The target is a histidine phosphatase family protein from Actinomycetes.

Target sequence: MSAPLTLLFVRHGQSEWNAAGLMQGQTDGIPLTGLGHAQAARAAEELAALRPGALLSSDLRRAVQTAEHCARATGLPVTTTPALREQAYGALEGRPSRELWDVVDWTDPHWAAEGGESLAELHGRVAAYLAHLCAEPPAAVIGLVTHGDTIRAARAVVAGLGPDALPVVTPPNGSVTRLEVVP

Starting minibinder sequence: MEKKELILFMKIYKEIKELGIELDPDDVKILEELYKQYVANGGTFNKDPDDLSDEQRKALENLRDKFKEQL

Folding the sequences together gives this model.
């Protein structure tokens, strides 16, 4: 029986596309805003107070920039992985986020934008990654800098729920979400 | 408005409250009454969503806008 694993998910600070109201998905190169850096610094302080032993991050620029604040606060090196990337939105990337309500099929976890991921695909990717962490945890308390929809999926996976039961609302930029996994 | 969309709104309302995201207090009063009906009926509604008042529709529209801001 493995000891419980504490996962501390940080949603990256506000990016330029968050501020502009544009869907990001896996589009890279989008930096944090000034507010985003302030949010990341605050999240980093919150994270450091929880004393993580490892710091993992999505490899997308907005997550890496947030993780750099976390690295400074914790003294930990950052390990990046594409497994922590946001849900891919494919053809919707760069479009106004306000259109998501009218375009996304909220009743079908297998619906996906062209070139994107469904909620089921996101859930599966996150489940596989968390299983990997549980099998070979780098520490008992792990900081994970990632994205809003990825955290939604992580909450469902840890709760033992399927892709039809992801939380609907994305946590705020710069938030820290604590989940406990009992392997 | 379909019944399942109203149910989606109730899930959004619950989660926004849990996350501490601020909503207009007048809207909260209206949404809380809808939420109580939702809970009392086992996570659904007995009445036709087309019978929603203008105030209820406006509160739901504002909730949808708040949801979009989180995206």
């Amino acid at each position: 029986m493995s000891a419980p694993l504490t996962l501390l998910f940080v949603r990256h600070g506000q990016s330029e596309w968050n501020a502009a109201g544009l869907m990001q998905g896996q589009t890279d190169g989008i930096p944090l805003t000034g507010l985003g850096h302030a949010q990341a610094a605050r999240a980093a302080e919150e994270l450091a107070a929880l004393r993580p032993g490892a710091l993992l991050s999505s490899d997308l620029r907005r997550a890496v920039q947030t993780a750099e604040h976390c690295a400074r606060a914790t003294g930990l090196p950052v390990t990046t992985t594409p497994a922590l990337r946001e849900q891919a939105y494919g053809a919707l990337e760069g479009r106004p986020s306000r259109e998501l309500w009218d375009v996304v099929d909220w009743t079908d976890p297998h619906w996906a934008a062209e070139g994107g991921e469904s909620l089921a695909e996101l859930h599966g990717r996150v489940a596989a990654y968390l299983a990997h962490l549980c099998a070979e945890p780098p520490a008992a308390v792990i900081g994970l800098v990632t994205h809003g929809d990825t955290i939604r999926a992580a909450r469902a996976v840890v709760a033992g729920l399927g892709p039809d039961a992801l939380p609907v609302v994305t946590p705020p930029n710069g938030s820290v979400t604590r989940l406990e996994v009992v392997p | 408005m379909e019944k399942k969309e109203l149910i989606l709104f109730m899930k959004i309302y619950k989660e926004i409250k849990e996350l501490g995201i601020e909503l207009d207090p007048d809207d909260v009063k209206i949404l809380e009454e809808l939420y109580k009906q939702y809970v009392a009926n086992g996570g659904t509604f007995n009445k036709d969503p087309d019978d929603l008042s203008d105030e209820q529709r406006k509160a739901l529209e504002n909730l949808r806008d708040k949801f979009k801001e989180q995206l």

All structures and binding outcomes here are computed predictions, and none has been measured experimentally.

The first trial makes the edit F67W in the binder's third helix, where F67 rests against target W101, W106, V168 and V169. The variant is predicted to bind better than the starting design and becomes the current lead. W67 stays against W101, W106 and V169 and forms a hydrogen bond to the backbone of V168. Tryptophan probably suits this greasy spot because it offers both a broad ring and an NH donor, which phenylalanine lacks.

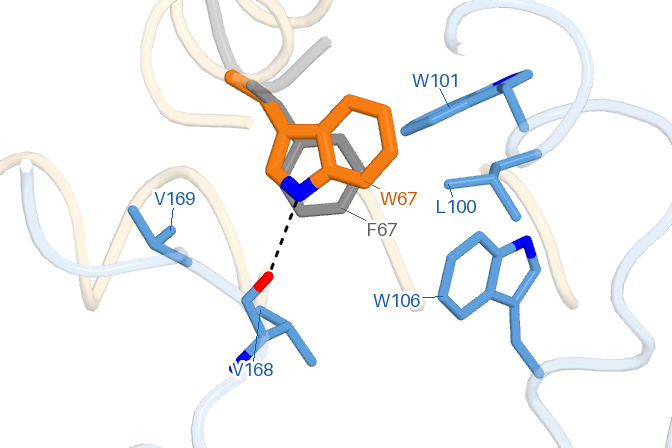
F67W among target L100, W101, W106, V168 and V169, with the old side chain in gray, the new one in orange and target residues in blue. These views use one predicted model apiece and draw its polar contacts as dashes; the description keeps to bonds found in a majority of the models.

Trial 2 tries E5Q in the binder's first helix. E5 lies against target W101 and hydrogen bonds to it. Predicted binding is far worse than for the current lead, and the edit is dropped. The model cannot place this variant on the target with confidence, so there are no reliable contacts to explain why so small a change costs so much.

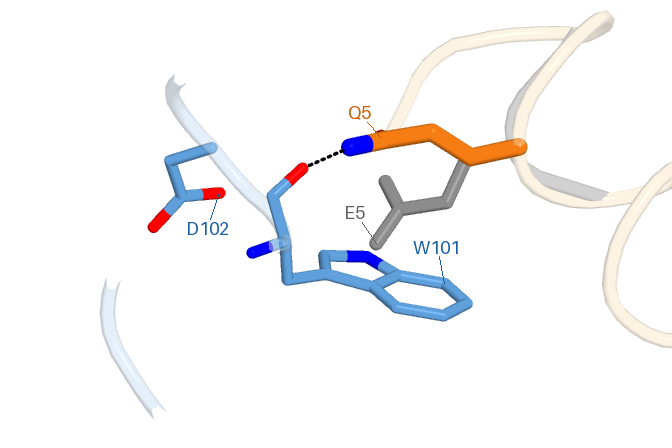
E5Q with target W101 and D102.

Trial 3 is I12Y, at a first-helix position touching target W101 and V169. It is predicted to bind worse, so I12 stays. Y12 meets V168 and V169, and binder W67 and Q70 gain contacts with that same target loop, but binder E5 and L8 both lose W101. The bulky ring may favor the loop at the expense of the helix's fit against W101.

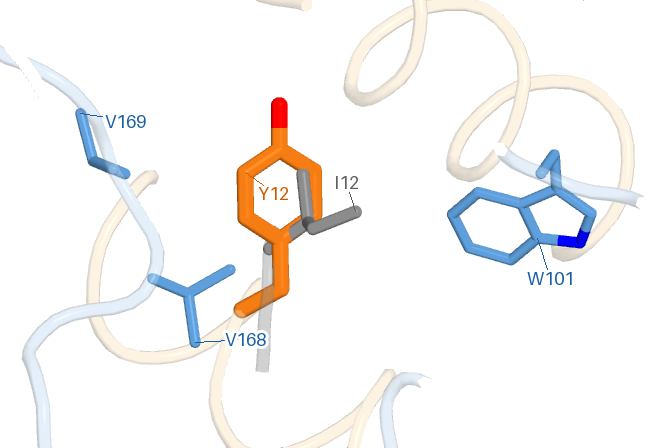
I12Y with target W101, V168 and V169.

In trial 4, K68F replaces a third-helix lysine that leans on target R98. This design is predicted to bind far better and takes over as the current lead. F68 spreads across target S97, R98 and W101, while binder D65 gains a salt bridge to R98. The likely reason is twofold: a positive charge is removed from beside an arginine, and a flat ring arrives that can cover both the arginine and the tryptophan.

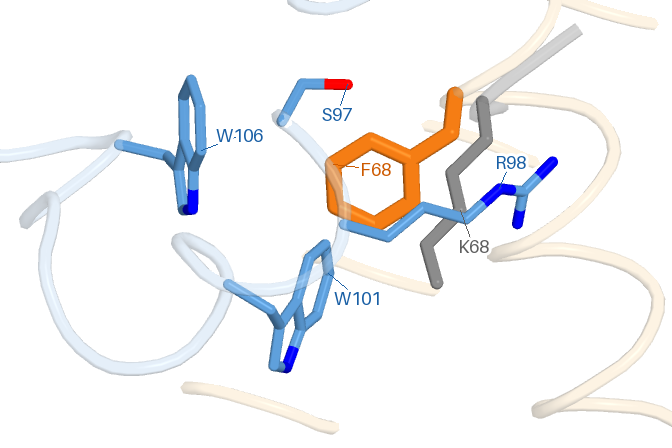
K68F with target S97, R98, W101 and W106.

Trial 5 combines E5W/I12W/L19M/R64L. In the current lead, binder E5, I12 and R64 all touch target W101, with E5 also near the like charge of D102, and binder L19 touches V169. The combination is predicted to bind far worse and is discarded. The binder shifts on the target. W5 lies along W101, D102 and D105 and L64 meets R98 and W101, but W12 only grazes W106 and V168, and M19 makes no lasting contact. Binder L8 loses W101 and V168, and E15 loses P167. The two new tryptophans may crowd the first helix out of place, though no single edit can be blamed.

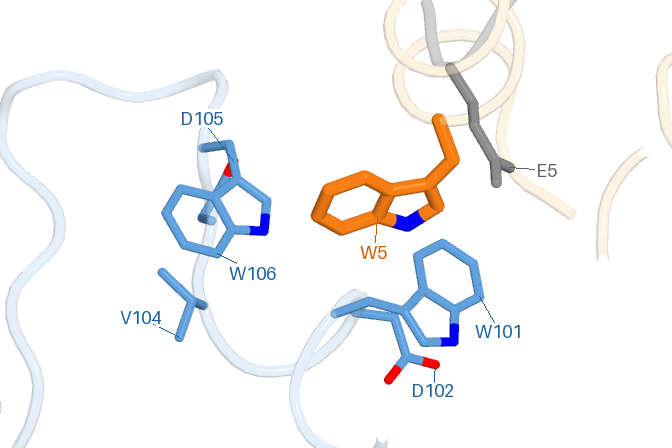
E5W with target W101, D102, V104, D105 and W106.

Trial 6 brings E5F/F9L/K11L/L71A. Binder E5 and F9 sit against target W101, K11 brushes V168, and the terminal L71 hydrogen bonds through its backbone to target R11 and N18. The prediction is far worse binding, and the current lead stands. F5 touches W101 and D102, L9 keeps W101, L11 settles against V168, and A71 retains the backbone bonds. Binder F68 gains W106 while I12 loses W101. These modest changes do not explain the size of the loss.

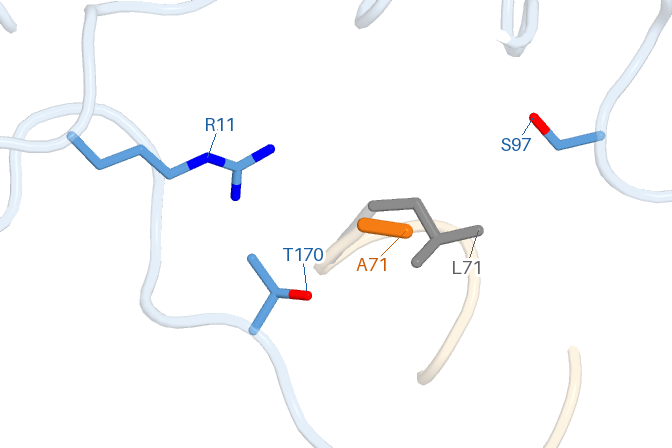
L71A with target R11, S97 and T170.

Trial 7 makes K66M at a third-helix position with no persistent target contact. The variant is predicted to bind worse and is not kept. M66 also stays clear of the target, although binder I12 loses its contact with W101. Any effect is probably indirect, and the contacts give no clear cause.

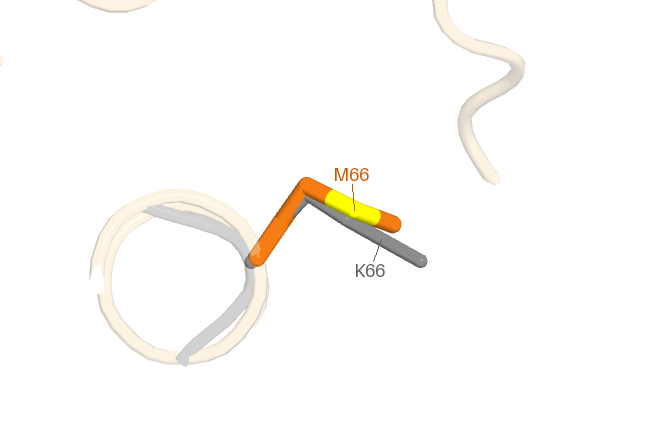
K66M, with no target residue near enough to be drawn.

Trial 8 tests I21Y/R64P/F68L/E69Y. Binder I21 sits in a loop with no regular target contact, R64 touches target W101, F68 covers S97, R98 and W101, and E69 just reaches R98. Binding is predicted to be far worse, and all four edits are dropped. No dependable binding arrangement emerges. Proline could disrupt the third helix, and leucine gives up the ring at position 68, but the trial does not separate these possibilities.

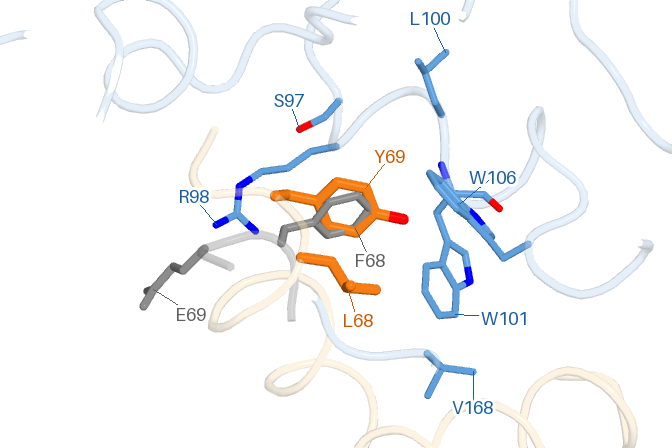
F68L and E69Y, laid onto the current lead's pose, with target S97, R98, L100, W101, W106 and V168.

Trial 9 makes the edits F9Y/K11H/E15N/Q70E. Binder F9 contacts target W101, and K11 grazes V168. E15 lies along P167, V168 and V169 and hydrogen bonds to the backbone of both valines, while Q70 touches V169 and T170 and bonds through its own backbone to target R11. This variant is predicted to bind far worse, leaving the current lead in place. Its position on the target is uncertain. One plausible cause is that the shorter asparagine cannot reproduce the backbone bonds of E15, though the other edits may contribute.

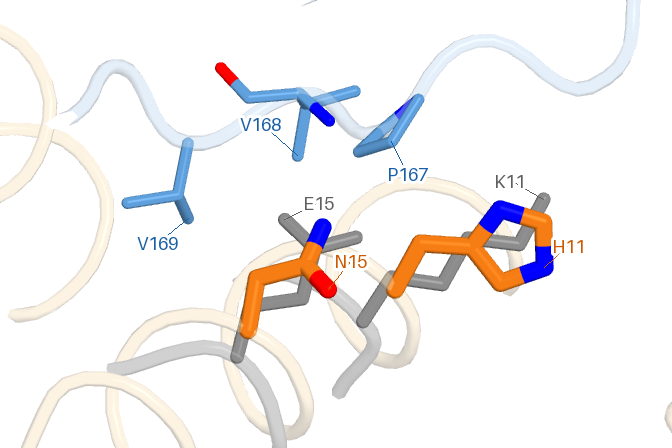
E15N and K11H with target P167, V168 and V169.

Trial 10 is K17R, at a first-helix position that does not engage the target. Predicted binding is about the same, and the edit is not carried forward. R17 makes no sustained contact either, as might be expected when one long, positive side chain replaces another outside the interface.

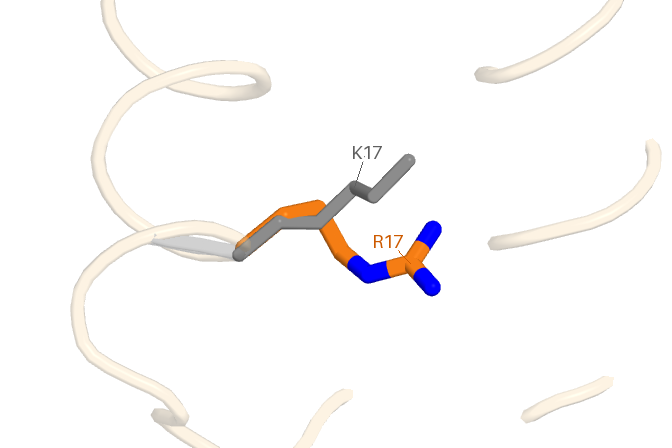
K17R, with no target residue in drawing range.

In trial 11, E69D shortens a third-helix side chain that only brushes target R98. The prediction is essentially unchanged, so E69 stays. D69 does form a salt bridge with R98. It may add little because binder D65 already pairs with that arginine in the current lead.

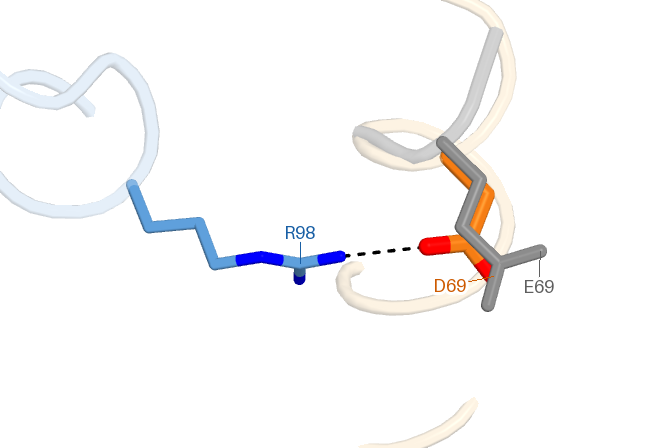
E69D with target R98.

Trial 12 joins E5Q/I16F/Q70F. Binder E5 bonds to target W101 and sits close to the negative D102, I16 touches V169, and Q70 touches V169 and T170, with its backbone bonded to target R11. The variant is predicted to bind better, and it becomes the current lead with all three edits. Q5 rests on W101 and hydrogen bonds to D102, replacing a likely repulsion. F16 and F70 both lie against V169, and F70 keeps the backbone bond. Binder F68 and L71 gain W106, while I12 loses W101.

The rings plausibly suit the hydrophobic target loop, but the credit belongs to the set. E5Q alone was predicted to bind far worse in trial 2, before K68F was present, so it either depends on its neighbors or is outweighed by them here.

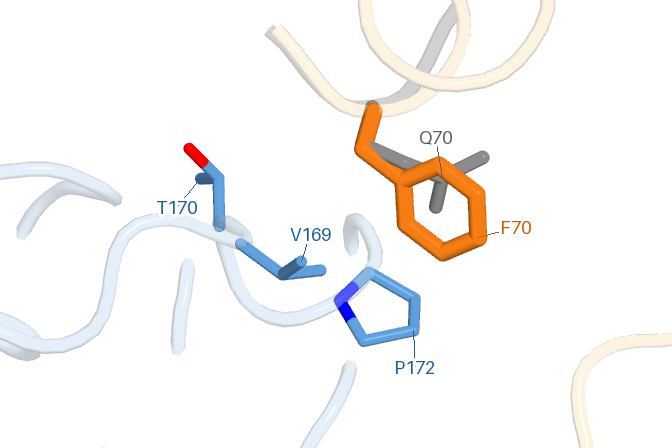
Q70F with target V169, T170 and P172.

Trial 13 tries N46D/R64K/E69D. Binder N46 is a loop residue outside the interface, R64 touches target W101, and E69 skims R98. The variant is predicted to bind about as well as the current lead and is set aside. D46 remains out of contact, K64 keeps W101, and D69 again bridges to R98 without an evident benefit. Lysine appears able to stand in for arginine at position 64, perhaps because either can lay a long side chain against the tryptophan.

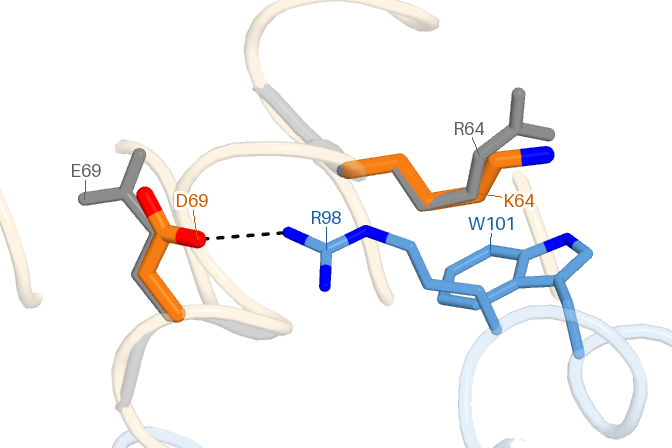
R64K and E69D with target R98 and W101.

Trial 14 introduces L8T/F9K/F68K. Binder L8 touches target W101, W106, T107 and V168, F9 touches W101, and F68 spans S97, R98, W101 and W106. The result is far worse predicted binding, and the edits are discarded. The model finds no convincing placement for the binder. Each edit puts a polar or charged group where a hydrophobic one covered W101, and K68 restores a positive charge beside R98, so the combination probably dismantles the central patch.

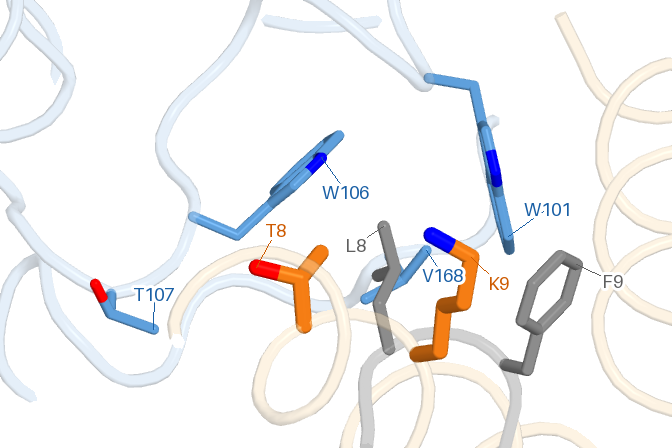
L8T and F9K with target W101, W106, T107 and V168.

Trial 15 makes F9L/I12A/L19M/R64K. Binder F9 and R64 contact target W101, I12 now contacts V168, and L19 contacts V169. This design is predicted to bind better and becomes the current lead. L9 and K64 keep W101, M19 keeps V169, and the small A12 only lightly meets V168 and V169. Binder F70 gains P172, while L8 loses V168. Less bulk at positions 9 and 12 may leave room for the rings at 16, 67 and 70. No edit is isolated, however, and F9L and L19M each also appeared in an unfavorable combination.

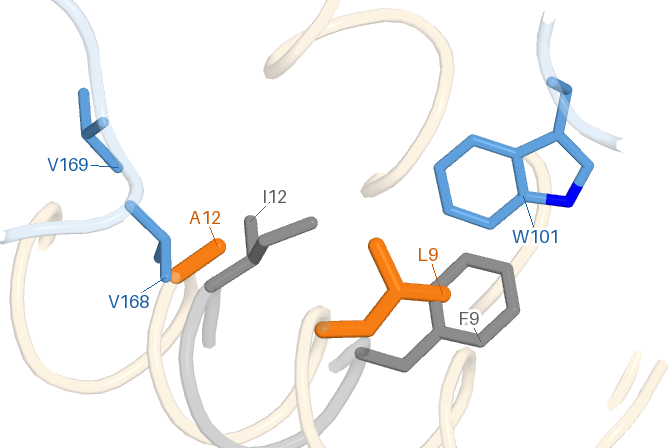
I12A and F9L with target W101, V168 and V169.

The design from trial 15 is the best overall. It carries E5Q/F9L/I12A/I16F/L19M/R64K/F67W/K68F/Q70F, has a confidently modelled interface, and is predicted to bind far better than the starting design.

Final sequence: MEKKQLILLMKAYKEFKEMGIELDPDDVKILEELYKQYVANGGTFNKDPDDLSDEQRKALENLKDKWFEFL

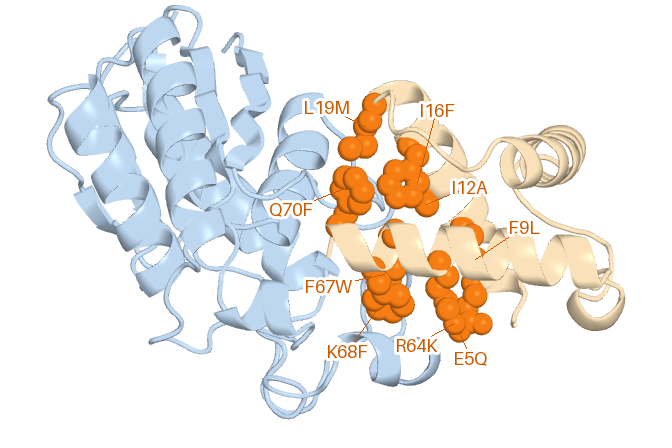
The final complex, with the target in pale blue, the binder in pale orange and side chains that differ from the start as orange spheres.

The predictions favor a binder that covers target W101 and W106 and the P167 to P172 loop with its first and third helices. The clearest preferences are for tryptophan at binder position 67, donating a hydrogen bond to the V168 backbone, and phenylalanine at 68, lying across R98 and W101. Hydrophobic residues at binder positions 8 and 9 complete the cover of W101, while F16, M19 and F70 gather around target V169, although the support for these comes from combined edits.

Around this core, the favored design keeps binder E15 bonded to the target loop's backbone, pairs binder D65 with R98 and K4 with D105, and bonds the backbone of its last two residues to target R11. Binder Q5 suits D102 in this setting but is not a safe edit in isolation. The predictions argue against large aromatics at binder position 12, lysine at 68, and combinations that strip the hydrophobic cover from W101, and they show no gain from a further salt bridge to R98.